Nanobody substitutions against a Leptospira RND transporter

A phenylalanine on a helix, set among charged neighbors, is the only aromatic residue in this binding site. The target is a segment of an RND transporter permease (HAE1/HME family) from Leptospira interrogans, and the binder is a nanobody. All structures here are models, and each statement about binding rests on a computed assessment of the interface, with nothing measured.

Target sequence: MKDVPIDAVPDITNTQVIVIAKTGSLDPEQVEKVVTFPLETELMGMPNLIDVRSVSKFGLSNISLIFKEGTDIYQARSMVLERISSAQEKLPKGISPTIVPNTTGLGEIFFIP

Starting nanobody: QVQLQESGGGLVQAGGSLRLSCAASRSILSIYRVNWYRQPPGMQRELVATITRYDYPIYADSVKGRFTISRDRARNTVYLQMNSLKPEDTGVYYCNARGDPDYPGEPDEYWGQGTQVTVSS

The predicted pose of the binder on its target:
């Protein structure tokens, strides 16, 4: 089907899970080194995962995990929680990654500019 | 602007090795990350390996221990050394560079045209 002009996708989209970690006053290099990198290393091996997109900013790590179409969102979230738990002891004290509430895809939530 | 050119693909027997190159047309100091994706026949494109702008390598489990991503900053080139290749590694390999979101005037990402890797049984 043709794409719409505003980068919208059809009603059927890839399953996405987003992980966020607030890191205090760490600069982007520190965030990447001690938070984002350990998290991505644990997360990137999950079954049905097709893309990982992350940003390390001052005080924040944001990791978007894109799974194959048809992946059960609750199964995906369960796997992500398990991997976050495995990564926890490698992270600095006081940093606890969290999963952002469920999304159904770009067409339902991210059409708004 | 930045143009990416992949090279190094080809036909190889299972167990063999290939080294893919992704050459950038200019300095990549503003590039946040460089990624290798692959698209197997009839399947969705999938992320294979990433090298961060601080040179931390990250791999999908399916290639960990077999593939190595590295960067030569003097040549503006990122490499993917692929060892112990399997038929499952067959696909078109794409280089992708993502720019720093705070760097004005640069697109969010750049894609190469892809290079075919075929691993025969």
């Amino acid at each position: 089907m043709k794409d719409v002009p505003i980068d919208a996708v059809p009603d059927i989209t890839n399953t996405q899970v987003i992980v966020i970690a607030k890191t205090g006053s760490l600069d982007p290099e520190q965030v990447e080194k001690v938070v984002t990198f350990p998290l991505e290393t644990e997360l990137m091996g999950m079954p049905n995962l097709i893309d990982v997109r992350s940003v390390s900013k001052f005080g924040l790590s944001n990791i978007s995990l894109i799974f194959k179409e048809g992946t059960d969102i609750y199964q995906a979230r369960s796997m992500v929680l398990e991997r976050i738990s495995s990564a926890q002891e490698k992270l600095p004290k006081g940093i606890s990654p969290t999963i952002v509430p469920n999304t159904t895809g770009l067409g339902e939530i991210f059409f708004i500019p | 602007q930045v143009q990416l050119q992949e090279s190094g693909g080809g036909l190889v027997q299972a167990g063999g090795s290939l080294r893919l190159s992704c050459a950038a047309s200019r300095s990549i100091l503003s590039i946040y990350r460089v990624n290798w994706y692959r698209q197997p026949p009839g399947m969705q494109r999938e992320l294979v390996a990433t090298i961060t702008r601080y040179d931390y390598p990250i791999y999908a489990d399916s290639v960990k221990g077999r593939f190595t991503i590295s960067r030569d900053r003097a040549r503006n080139t990122v490499y993917l050394q692929m060892n112990s290749l399997k038929p499952e590694d067959t696909g078109v390999y794409y280089c992708n560079a993502r720019g720093d979101p705070d760097y004005p005037g640069e697109p969010d990402e750049y894609w190469g045209q892809g290079t075919q890797v075929t691993v025969s049984s």

Numbering runs sequentially along each chain, without an antibody scheme. At the start, the binder's CDR2 covers the target's helical face, including Glu32, Phe37 and Met44, while Arg33 in CDR1 forms salt bridges with target Glu32 and Glu40. Framework and CDR3 residues meet the target strand from Ile50 to Arg53. All substitutions are in the binder, and each candidate is built on and compared with the running best, initially the starting nanobody.

1. Tyrosine 56 to arginine in CDR2, with aspartate 100 to valine in CDR3, is predicted to strengthen binding. Tyr56 lies against target Glu32, Lys33 and Phe37, whereas the arginine keeps only Phe37, and binder Thr52 loses its hold on Glu32. Position 100 has no stable contact either way. The contacts do not explain the gain, though a more positive binder may suit this acidic site. Both substitutions enter the running best.

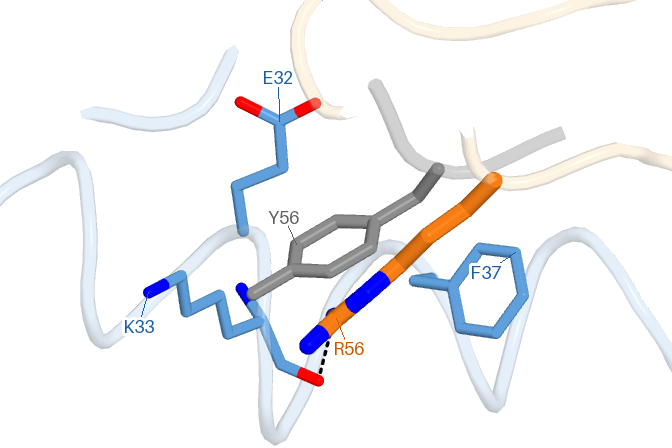
Tyrosine 56 to arginine beside target Glu32, Lys33 and Phe37, with the old side chain gray, the new one orange and target residues blue. Dashes in these pictures mark polar contacts in a single prediction; the discussion ignores those that don't recur across predictions.

2. Arginine 98 to valine and glutamate 109 to alanine, both in CDR3, are strongly disfavored by the calculation. Arg98 rests against target Arg53 despite their like charges, and Glu109 forms a salt bridge with that same residue. The model cannot place the candidate reliably, perhaps because both partners of the target arginine are gone.

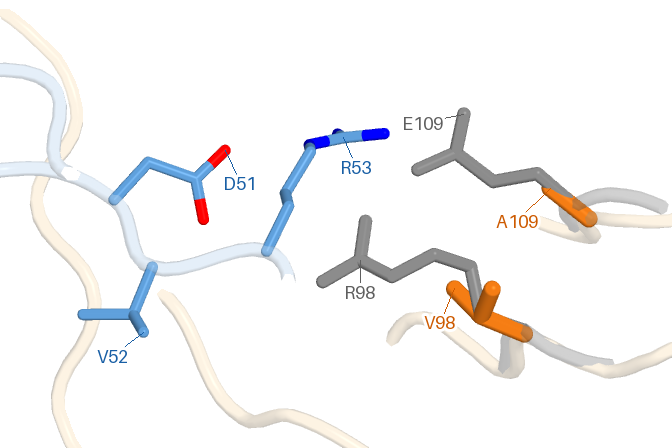
Arginine 98 to valine and glutamate 109 to alanine, overlaid on the earlier pose near target Asp51, Val52 and Arg53.

3. With tyrosine 59 to tryptophan in CDR2 and glutamate 109 to phenylalanine, the nanobody is much less likely to bind, by the model. Tyr59 only grazes target Met44 and Gly45, while Glu109 supplies a charge for target Arg53 that phenylalanine cannot. No dependable pose emerges. The missing salt bridge is a plausible cause, but the bulkier tryptophan may contribute.

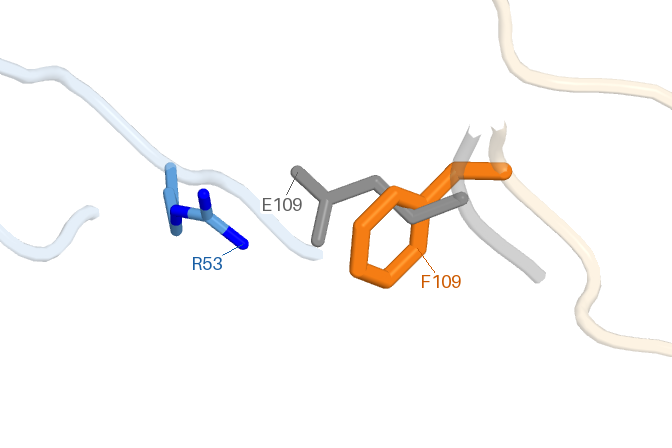
Glutamate 109 to phenylalanine, overlaid on the earlier pose beside target Arg53.

4. Threonine 52 to glutamate and isoleucine 58 to valine in CDR2, plus arginine 98 to proline, give what is expected to be a far weaker binder. Its placement is uncertain, and each change is suspect. Glutamate puts negative charge near target Glu32, valine shortens the side chain covering target Phe37, Glu40 and Met44, and proline constrains the backbone at the base of CDR3.

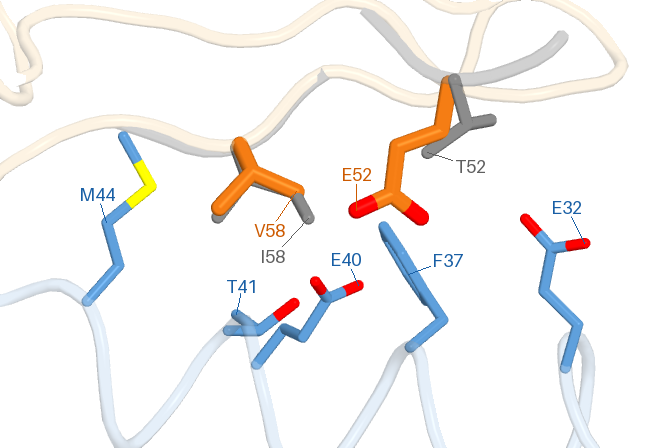
Isoleucine 58 to valine and threonine 52 to glutamate, overlaid on the earlier pose near target Glu32, Phe37, Glu40 and Met44.

5. Arginine 33 to threonine in CDR1 and tyrosine 54 to tryptophan in CDR2 are predicted to weaken binding. Arg33 has a salt bridge to target Glu40 and a hydrogen bond to target Ser54, but the short threonine merely brushes Glu32. Tryptophan retains the tyrosine's contacts with target Glu29 and Glu32 and adds Lys33, so the lost arginine bonds seem the likelier cost.

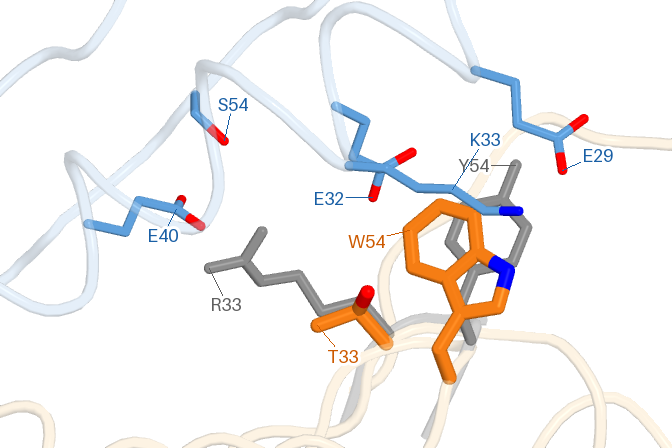
Tyrosine 54 to tryptophan and arginine 33 to threonine among target Glu29, Glu32, Lys33, Glu40 and Ser54.

6. The calculation heavily disfavors arginine 53 to glycine in CDR2 combined with arginine 98 to lysine. The binder's own Arg53 has only a marginal contact with target Glu32, though glycine could loosen the loop. Lysine keeps the charge at 98 but lacks the flat guanidinium group that can stack on the target's Arg53. No trustworthy pose is available to test either idea.

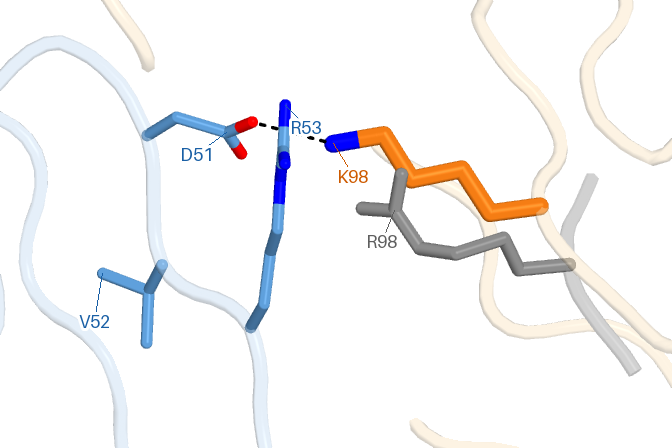
Arginine 98 to lysine near target Asp51, Val52 and Arg53.

7. Tyrosine 54 to phenylalanine with isoleucine 58 to phenylalanine is predicted to weaken binding sharply, and the model settles on no convincing complex. The first change removes just a hydroxyl near target Glu29 and Glu32. The second puts a rigid ring where isoleucine fits against target Phe37, Glu40 and Met44, which may crowd the helix.

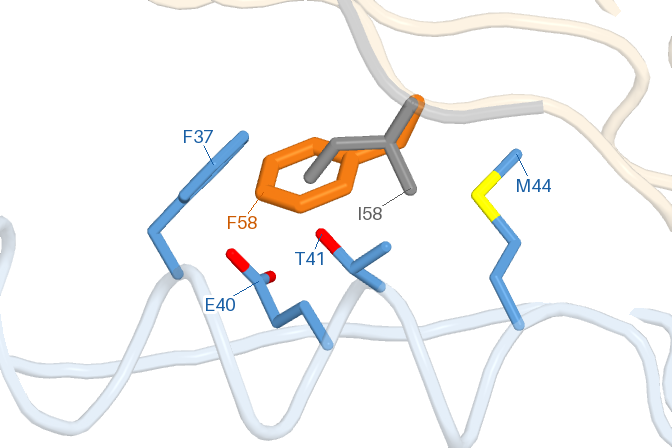
Isoleucine 58 to phenylalanine, overlaid on the earlier pose against target Phe37, Glu40, Thr41 and Met44.

8. Arginine 98 to valine and proline 107 to aspartate, both in CDR3, make binding less likely, by the model. Valine gives up the contact with target Arg53, and position 107 stays clear of the target. Binder Thr52 regains its hydrogen bond to target Glu32 and binder Arg56 forms a salt bridge there, without making up the loss. The setback is milder than in candidate 2, which shares the valine, suggesting that keeping Glu109 helps.

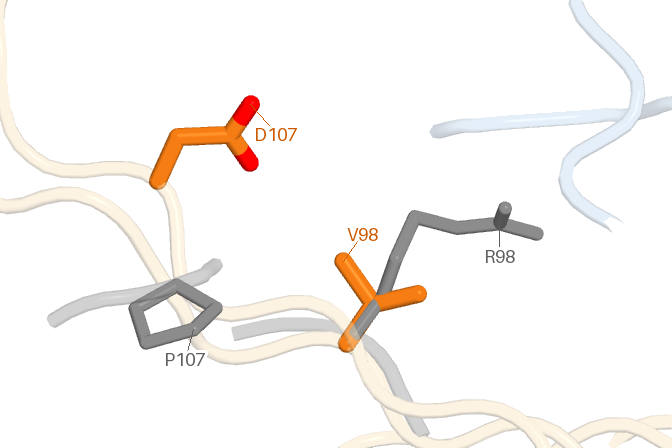
Arginine 98 to valine and proline 107 to aspartate, with the earlier binder overlaid on the new pose and no target residue close enough to draw.

9. A candidate with isoleucine 58 to tryptophan and tyrosine 59 to leucine is expected to be a much weaker binder. It has no reliable pose. Since Tyr59 is peripheral, the simpler inference is that an indole is too large for the place Ile58 occupies between target Phe37 and Met44.

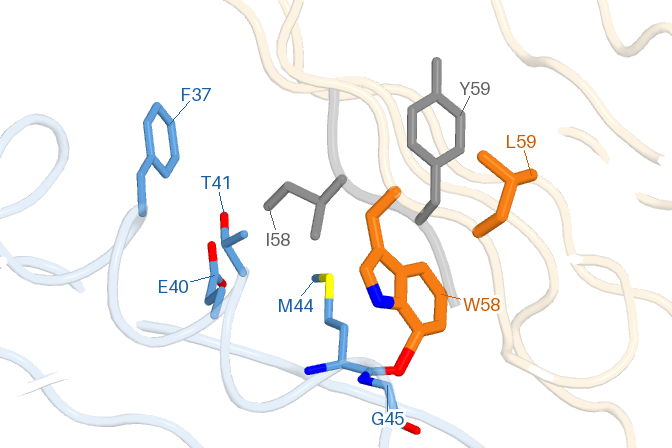
Isoleucine 58 to tryptophan and tyrosine 59 to leucine near target Phe37, Glu40, Met44 and Gly45.

10. Tyrosine 54 to glutamate, with glycine 105 to aspartate in CDR3, leaves predicted binding about the same. The ring's contacts with target Glu29 and Glu32 give way to a like charge near Glu32, and framework Gln44 loses a hydrogen bond to target Asn14. Position 105 makes no lasting contact. These contacts do not explain the tolerance, but tyrosine appears dispensable at 54. The running best is unchanged.

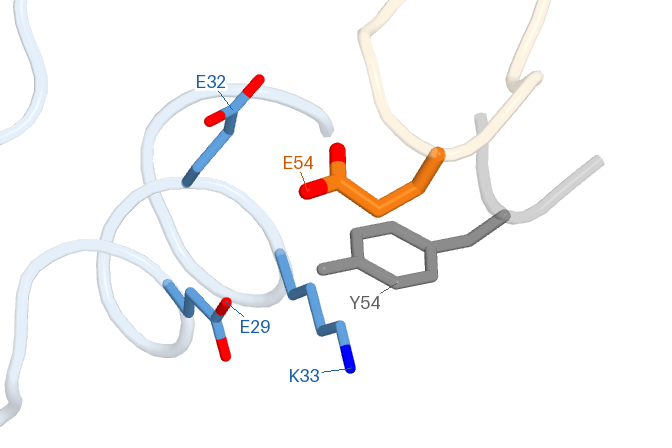
Tyrosine 54 to glutamate beside target Glu29, Glu32 and Lys33.

11. Tyrosine 54 to arginine, tyrosine 59 to threonine and glutamate 109 to aspartate are together strongly disfavored by the calculation. Arg54 leaves the two target glutamates and lies against target Lys33, another positive residue. Thr59 remains peripheral, and the shorter Asp109 still pairs with target Arg53. The contacts give no clear account of so large a drop.

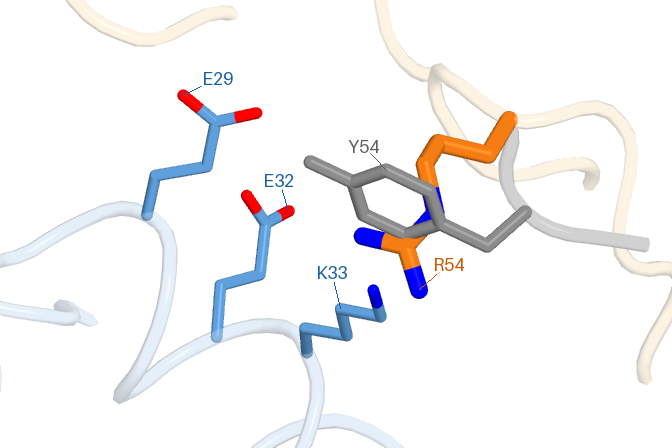
Tyrosine 54 to arginine beside target Glu29, Glu32 and Lys33.

12. Isoleucine 58 to threonine and tyrosine 59 to phenylalanine make the design far less likely to bind, by the model, which cannot dock it with confidence. Position 59 loses only a hydroxyl at the rim. Threonine is smaller and more polar than isoleucine and probably covers target Phe37 and Met44 poorly.

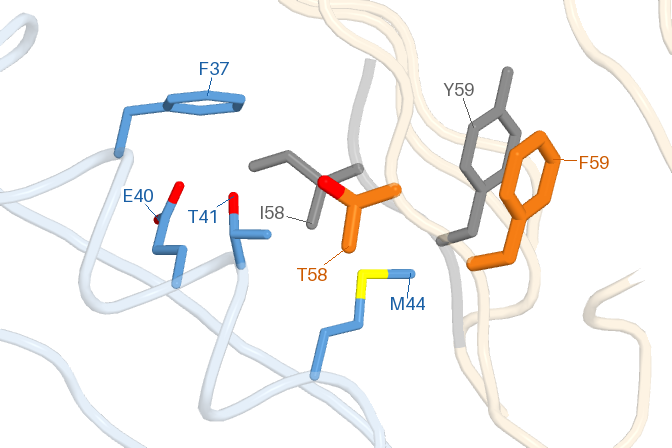
Isoleucine 58 to threonine and tyrosine 59 to phenylalanine near target Phe37, Glu40, Thr41 and Met44.

13. Tyrosine 32 to phenylalanine in CDR1 and isoleucine 58 to leucine are favored by the calculation. Position 32 has no persistent target contact before or after. Leucine keeps target Phe37, Glu40 and Met44 and also reaches Thr41, so its different branching may fit the helix better. Target Glu32 gains a hydrogen bond from binder Thr52 and a salt bridge from binder Arg56. Both substitutions are carried forward in the running best.

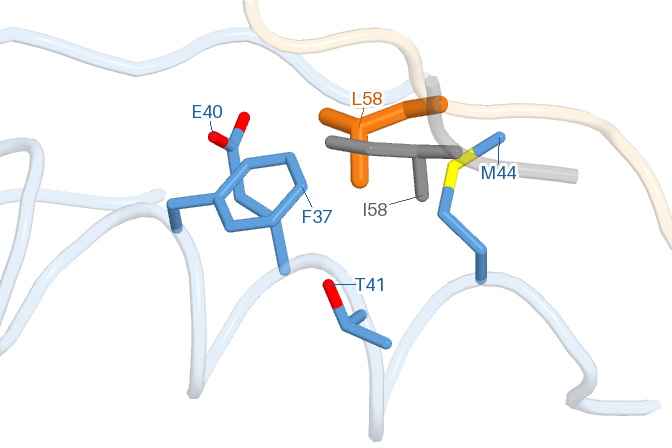
Isoleucine 58 to leucine against target Phe37, Glu40, Thr41 and Met44.

14. Tyrosine 54 to serine with leucine 58 to arginine is predicted to weaken binding greatly, leaving no credible pose. Serine removes the ring next to target Glu29 and Glu32, a loss that candidate 10 tolerates. That points toward Arg58, which brings length and charge to a largely nonpolar patch, even with target Glu40 nearby.

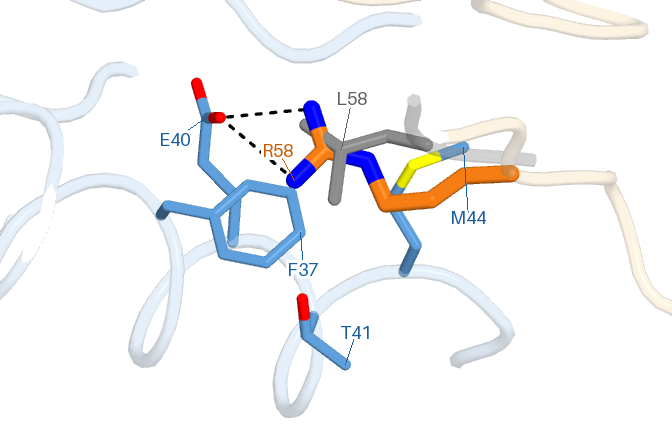
Leucine 58 to arginine near target Phe37, Glu40, Thr41 and Met44.

15. With arginine 56 to tyrosine and proline 57 to alanine in CDR2, the design is expected to be a weaker binder. The restored tyrosine still touches target Lys33 and Phe37 but cannot form the salt bridge to Glu32, which binder Arg33 picks up instead. Position 57 skims Phe37 in both forms. The result fits a preference for arginine at 56, though losing proline could also relax the loop.

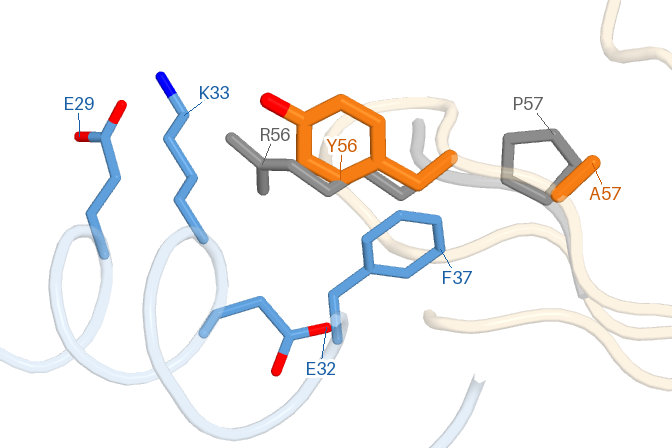
Arginine 56 to tyrosine and proline 57 to alanine near target Glu29, Glu32, Lys33 and Phe37.

16. The calculation disfavors threonine 52 to isoleucine paired with tyrosine 59 to serine. Isoleucine stays against target Glu32 and reaches Phe37, but has no hydroxyl for the hydrogen bond. The salt bridge to Glu32 passes from binder Arg56 to Arg33, and Ser59 stays at the edge of target Met44. Added contacts from binder Gln44 to target Ile50 and binder Tyr54 to target Lys33 apparently do not compensate.

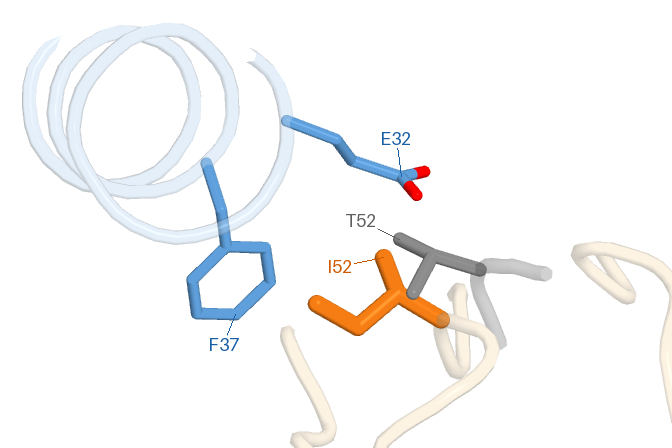
Threonine 52 to isoleucine beside target Glu32 and Phe37.

17. Threonine 52 to phenylalanine, tyrosine 54 to histidine and tyrosine 59 to lysine are predicted to strengthen binding. Phe52 trades the hydrogen bond for broader contact across target Glu32, Phe37 and Glu40. His54 leaves Glu29, hydrogen-bonds to Glu32 and touches Lys33 and Phe37, while Lys59 remains peripheral. Binder Arg56 loses Glu32 and Lys33, and binder Gln44 gains target Ile50. Histidine may supply the bond whose absence seems costly in candidate 16, though no substitution is isolated. All three join the running best.

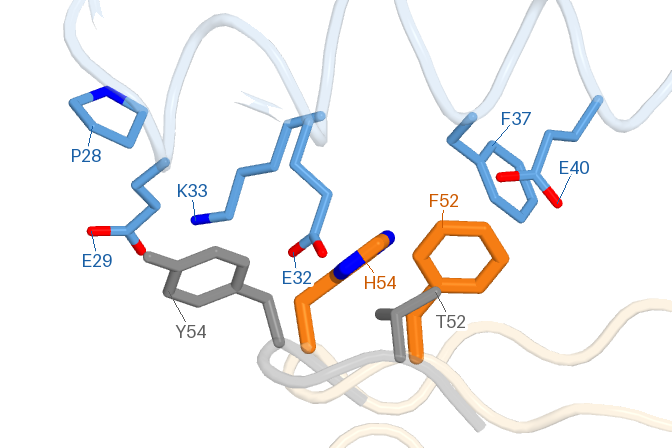
Tyrosine 54 to histidine and threonine 52 to phenylalanine near target Glu32, Lys33, Phe37 and Glu40.

Candidate 17 is the best design overall. It has a confidently modelled interface and is expected to be a far stronger binder than the starting nanobody.

Final nanobody: QVQLQESGGGLVQAGGSLRLSCAASRSILSIFRVNWYRQPPGMQRELVATIFRHDRPLKADSVKGRFTISRDRARNTVYLQMNSLKPEDTGVYYCNARGVPDYPGEPDEYWGQGTQVTVSS

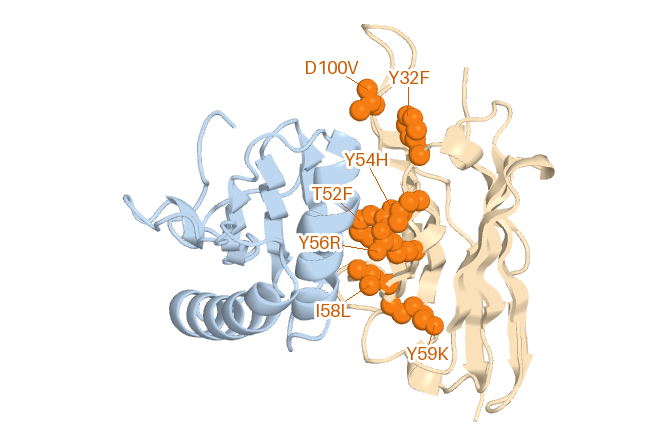
The whole final complex, with the target pale blue, the binder pale orange and side chains that differ from the start as orange spheres.

On the target helix, the predictions favor close coverage of Phe37 and Met44. Binder position 58 does best with a medium aliphatic side chain, leucine, while candidates with smaller, aromatic or charged residues there all fare much worse. Phe52, His54 and Arg56 complete the cover of Phe37. The neighboring glutamates appear to want donors and positive charge: binder His54 and Arg53 for target Glu32, and binder Arg33 for target Glu40.

Along the target strand, the predictions favor keeping binder Arg98 and Glu109 beside target Arg53, since every candidate altering either loses ground, though always alongside other substitutions. Framework Tyr37, Gln44, Glu46 and Leu47 hold the region around target Ile50 and Asp51 and are untested. The changes to avoid are shortening Arg33, disturbing the CDR3 pair, and adding nonpolar bulk at 52 without another hydrogen-bond donor for target Glu32.